The target is a pentapeptide repeat-containing protein from an unclassified Thermosynechococcus.

Target sequence: MRQLLETRQCPNCDLRGANLMDANLFKANLAGANLEGAYLAGANLFGANLERANLNRASLYLAILVNANLAGAQLVGTRLTLTNLVNANLSGANLENAVMKGANMIDVDLTAANLKGADLDRANLSGANLRQTIFDRPPSP

Starting nanobody binder, numbered sequentially along the chain: QVQLQESGGGLVQAGGSLRLSCAASGSSVSTSIMTWYRQAPGKQREWVATMTSSGTINYASSVEGRFTLSRDNAKNTVYLQMNSLKPEDTAVYYCNLKRGKDSYWGQGTQVTVSS

Predicted complex (target, then binder):
């Protein structure tokens, strides 16, 4: 925790359940970090590198993730209500059962992302890249 | 109570055209994410095209330039116009409506493209 807040460098760190509410994580390097169950509400993650990070069940209410790299991240059951994801890279991310109510996802890259069971109520997907995005499987004949 | 009814499938010669329809009741296509998938016998499901509520459209590379997704809000219906059809487009085509957390499927409509 101290390393992250002082240097904004914490690749592959164990941050499970960390209290990072309102933290200044501008352009932080969190690649591969374990943020499972972390509290990130209101955090500034503008331009942060979260590539392949584990954010399962984390809370990101009102967090700023503009221009963030979340490629290949695990976001299962993650709370992204009203999160600002403009121009974020979520390609290949696992967002199964994520809650994204009212999220700002303008120009987001969701190429090949898994959105099975995700709640996109009132999410703004204008300009989003949804190529190969998985929402659900068709029923078997 | 949301129901989707696909129609417009059939048998067509290679190079031909078909227009698939997905008529919705119980939910509005204009406020939903509307997606077409297809599944050929013995193959995994393949994403074809998606339209967001804002009207942003994405196509699979295998159909881009040949297929056109549109909607008619007054009829609560989305259309998939399929031109320059190839035998590899043969599949059951499924419409999906996603609103919030909920996802709804039609029964599918068969498209068969003969060489």
């Amino acid at each position: 925790m101290r390393q992250l807040l002082e240097t904004r460098q914490c690749p592959n760190c164990d941050l499970r359940g960390a209290n990072l509410m309102d933290a200044n994580l501008f352009k932080a390097n969190l690649a591969g970090a374990n943020l499972e169950g972390a509290y990130l509400a209101g955090a500034n993650l503008f331009g942060a590198n979260l590539e392949r990070a584990n954010l399962n069940r984390a809370s990101l209410y009102l967090a700023i993730l503009v221009n963030a790299n979340l490629a290949g991240a695990q976001l299962v059951g993650t709370r992204l209500t009203l999160t600002n994801l403009v121009n974020a890279n979520l390609s290949g991310a696992n967002l199964e059962n994520a809650v994204m109510k009212g999220a700002n996802m303008i120009d987001v890259d969701l190429t090949a992302a898994n959105l099975k069971g995700a709640d996109l109520d009132r999410a703004n997907l204008s300009g989003a890249n949804l190529r190969q995005t998985i929402f659900d499987r068709p029923p078997s004949p | 109570q949301v129901q989707l009814q696909e129609s417009g499938g059939g048998l067509v010669q290679a190079g031909g055209s078909l227009r698939l329809s997905c008529a919705a009741s119980g939910s509005s296509v204009s406020t939903s994410i509307m997606t077409w998938y297809r599944q050929a016998p013995g193959k995994q499901r393949e994403w074809v095209a998606t339209m967001t509520s804002s009207g942003t459209i994405n196509y699979a590379s295998s159909v881009e330039g040949r297929f056109t997704l549109s909607r008619d809000n007054a009829k609560n219906t989305v259309y998939l116009q399929m031109n320059s059809l190839k035998p590899e487009d043969t599949a059951v085509y499924y419409c999906n409506l996603k609103r919030g957390k909920d996802s709804y499927w039609g029964q599918g409509t068969q498209v068969t493209v003969s060489s």

All structures and binding outcomes here come from computation rather than measurement.

The binder's T56, in CDR2, lies against target G127 and hydrogen-bonds to its backbone. How does the mutant T56A fare?

Result: It ranks worse, and the starting sequence remains the working design. No reliable bound structure emerges. Alanine lacks threonine's hydroxyl, so losing the backbone bond is a likely cause.

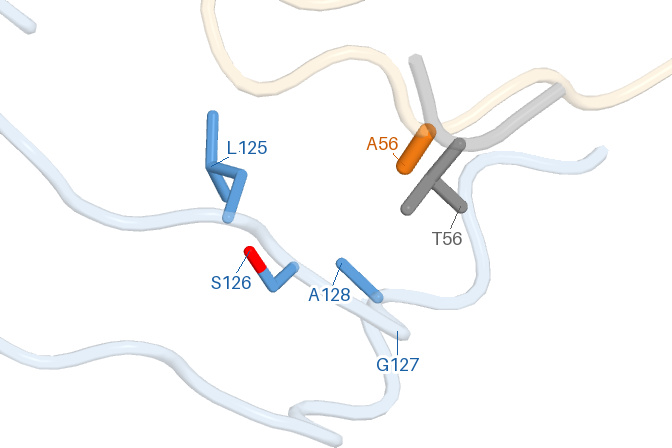
T56A near target G127, with the old side chain gray, the new one orange and target residues blue. The close-ups each come from a single predicted structure, whose polar contacts are dashed; some don't hold up in repeat predictions, and the text doesn't count them.

In the binder's CDR3, K98 bonds to the backbone of target A118 and rests on L120 and F135. What does K98Y do?

Result: The modelled interaction gets stronger, and Y98 is kept. Tyrosine preserves these contacts, while binder W105 gains a hydrogen bond to target D136. An aromatic ring probably suits the nonpolar patch better than charged lysine does.

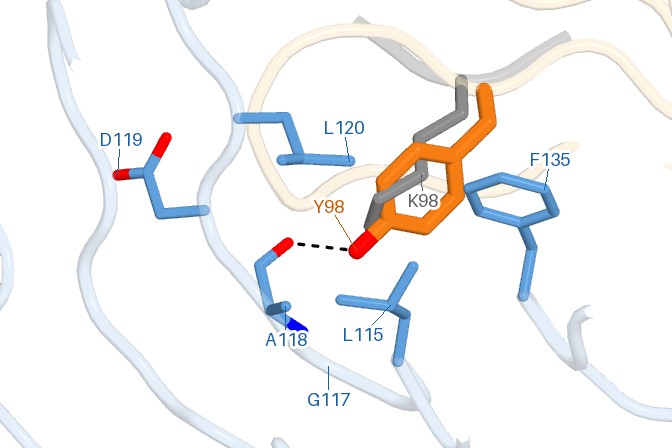
K98Y with target A118, L120 and F135.

Binder T50, in CDR2, touches target L130. What follows from T50Q?

Result: The calculation strongly disfavors it, so T50 stays. The complex cannot be modelled with confidence; glutamine may be too long for this space.

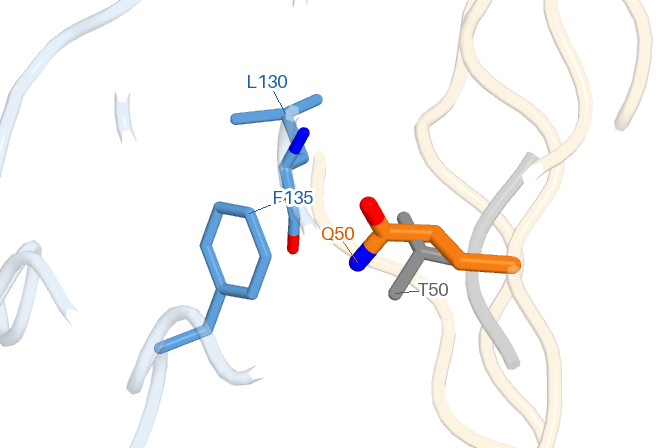
T50Q beside target L130 and F135.

The binder's N58, in CDR2, lies along target N129, L130 and R131, bonding to the L130 backbone. How does N58R compare?

Result: It ranks far worse and is dropped. The model finds no dependable arrangement. Arginine plausibly overshoots the backbone and brings positive charge too near target R131.

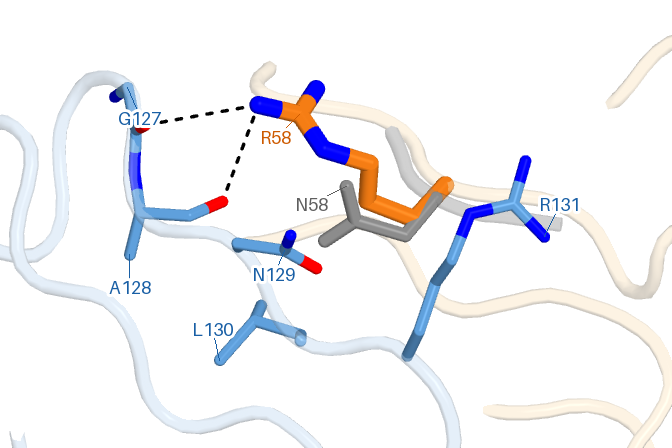
N58R near target N129, L130 and R131.

Binder S54, also in CDR2, rests against target S126. What is the effect of S54Q?

Result: This change is predicted to boost binding and joins the working design. Q54 hydrogen-bonds to the target backbone at A123 and L125 and lies across N124, L125 and S126. Its longer side chain apparently reaches partners that serine cannot.

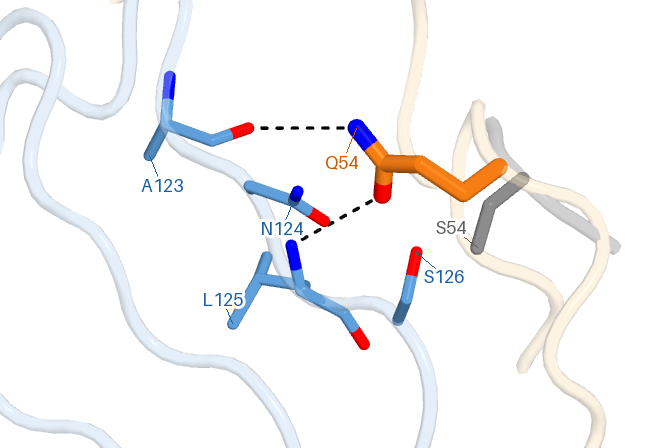
S54Q alongside target A123 through S126.

In CDR2, binder T52 sits against target L125. What happens with T52R?

Result: Predicted binding falls steeply, and T52 is retained. No trustworthy complex is obtained. A long, charged side chain is probably a poor match for this nonpolar spot.

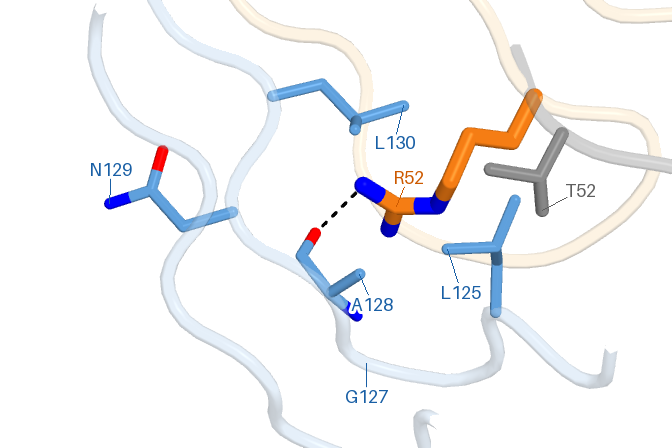
T52R near target L125 and L130.

Binder T52 contacts target L125, while binder Y98 covers L120 and F135 and now bonds to the backbone of both L115 and A118. How does T52A/Y98Q fare?

Result: The mutant ranks far worse, without a convincing bound structure, and neither change is kept. Both remove nonpolar surface, which may explain the loss, but their shares cannot be separated.

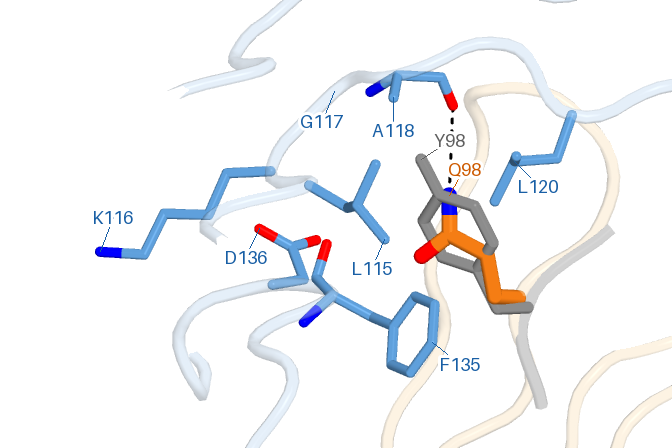
Y98Q with target L115, A118, L120 and F135.

The binder's I33, in CDR1, nestles against target L125 and F135. What does I33M bring?

Result: The modelled interaction gets weaker, so I33 stays. Methionine keeps F135 but trades L125 for L130. Binder N58 loses touch with target N129, and binder W105 picks up target R137 but loses its D136 hydrogen bond. Branched isoleucine may seat the binder better than flexible methionine.

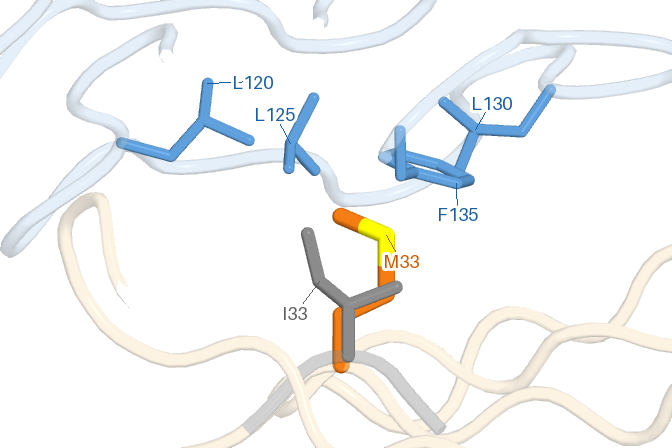
I33M among target L125, L130 and F135.

Binder T35, in CDR1, only grazes target F135. How does T35L compare?

Result: It is favored by the calculation and becomes the working design. Leucine settles against the F135 ring, likely filling a nonpolar gap that threonine left open.

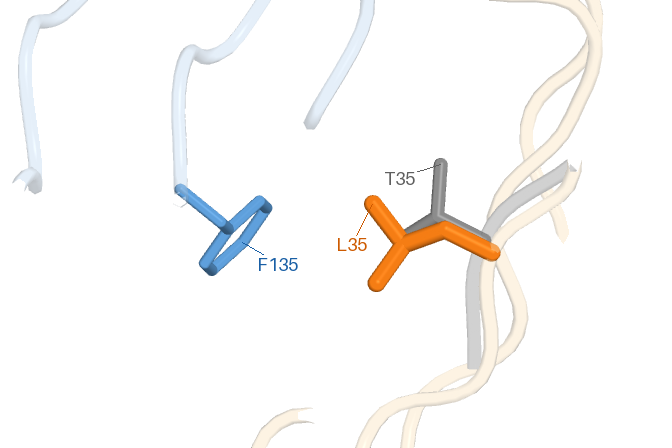
T35L next to target F135.

Binder T50 now makes only faint contact with target L130. What comes of T50I?

Result: It ranks far worse and is set aside. Isoleucine does reach target L130 and F135, but hydrogen bonds disappear between binder N58 and the target A128 backbone, and between binder W105 and target D136. The added bulk may nudge the partners out of alignment.

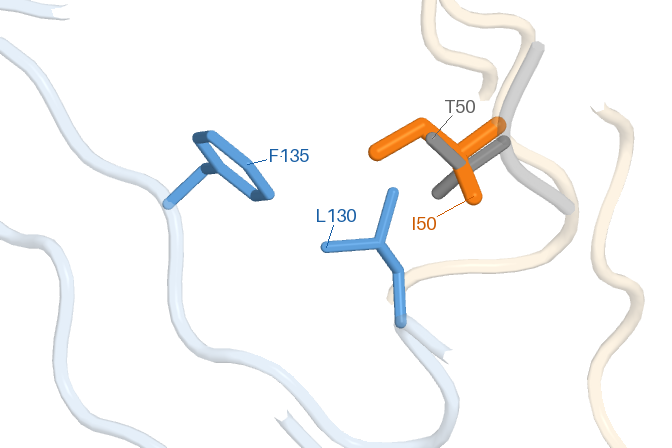
T50I with target L130 and F135.

In CDR3, binder S103 touches and hydrogen-bonds to target D136. What does S103K do?

Result: It is predicted to diminish binding sharply, so serine remains. Lysine forms a salt bridge with D136, and binder W105 also comes to rest on that aspartate. These contacts do not explain the drop, but they show that a new charge pair need not improve a design.

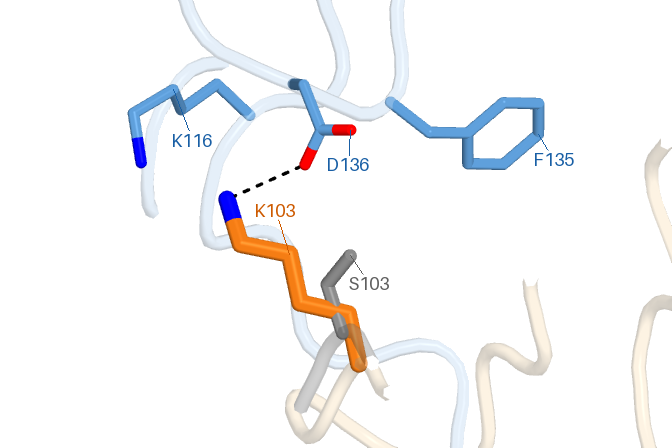
S103K near target K116, F135 and D136.

Binder T52 still leans on target L125. What is the outcome of T52K?

Result: The calculation heavily disfavors this mutant, and it is discarded. As with arginine, no reliable complex appears, again suggesting that a long, positive side chain does not fit here.

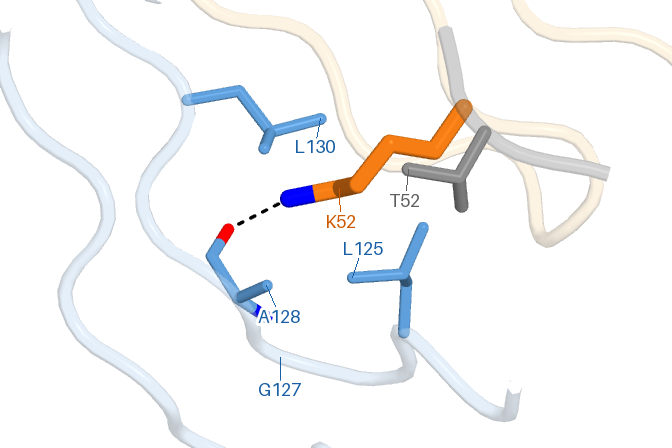
T52K near target L125 and L130.

Binder T50 just brushes target L130, and binder T52 meets L125. What happens with T50N/T52V?

Result: The mutant ranks better, and both changes are carried forward. N50 lies against L130 and hydrogen-bonds to its backbone, while V52 touches both L125 and L130. Asparagine may offer an amide at a distance glutamine overshoots, and valine keeps threonine's shape without its polarity. Neither is tested alone, so the gain belongs to the pair.

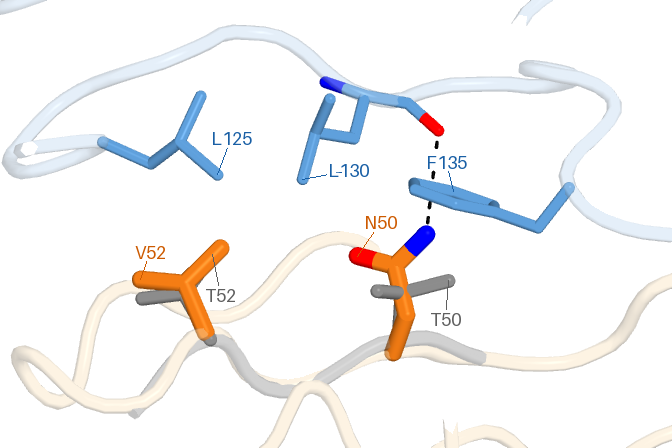
T50N/T52V with target L125, L130 and F135.

Binder T56 continues to touch target G127 and bond to its backbone. How does T56D fare?

Result: The modelled interaction gets much weaker, and T56 stays. Aspartate keeps the G127 bond but shifts its packing to S126. Binder Q54 loses its A123 bond and N124 contact, and binder N50 no longer packs against L130, although binder W105 gains contact with D136. Taken with T56A, this suggests the site needs a small, neutral hydrogen-bonding group that leaves its neighbours undisturbed.

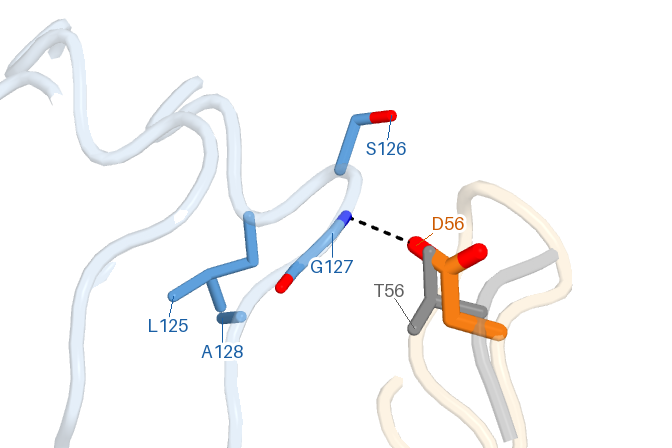
T56D beside target S126 and G127.

Binder V52 spans target L125 and L130. What follows from V52G?

Result: It ranks far worse, so valine is kept. Glycine scarcely reaches L130, and binder N58 loses its bonds to the target backbone at A128 and L130. Removing the side chain probably leaves a hollow and loosens CDR2.

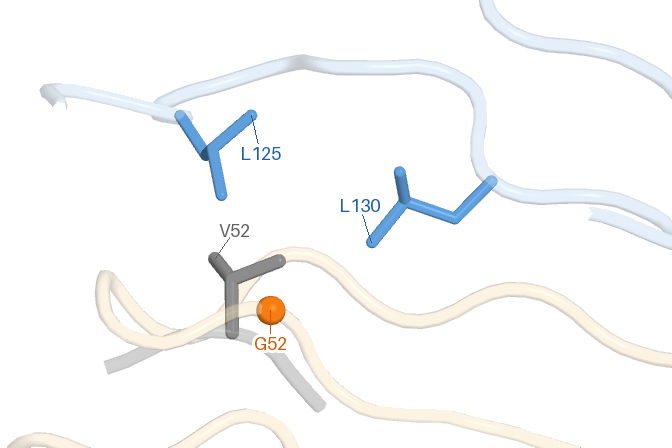
V52G with target L125 and L130.

The best design overall carries T35L/T50N/T52V/S54Q/K98Y. It ranks far better than the start, and its interface is predicted with confidence.

Final sequence: QVQLQESGGGLVQAGGSLRLSCAASGSSVSTSIMLWYRQAPGKQREWVANMVSQGTINYASSVEGRFTLSRDNAKNTVYLQMNSLKPEDTAVYYCNLYRGKDSYWGQGTQVTVSS

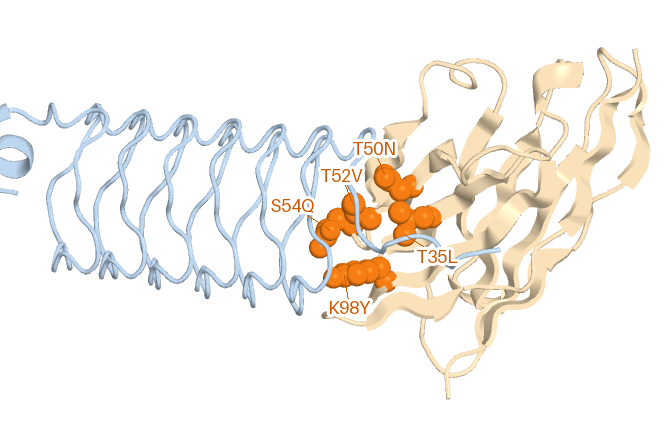
The whole final complex, with the target pale blue, the binder pale orange and side chains that differ from the start as orange spheres.

The predictions favor closely fitted cover for the target's nonpolar L120, L125, L130 and F135. On the binder, this means isoleucine at 33, leucine at 35, a compact branched residue at 52, and tyrosine at 98, whose hydroxyl can also reach the target backbone.

They also favor neutral polar side chains of the right length along the target backbone from A123 to L130: binder N50 (favored together with V52), Q54, T56 and N58. Binder S103 and W105 hydrogen-bond to target D136. Further support in the model, never varied here, comes from binder E64 and W47 at target R131, binder G100 and K101 at L120 and D119, and binder R45 and W105 at P138 and P139.

The calculations argue against introducing charge at binder positions 52, 56, 58 or 103, using glutamine or isoleucine at 50 or methionine at 33, and trimming 52 or 56. Even an added contact can accompany weaker predicted binding, particularly when nearby hydrogen bonds are lost.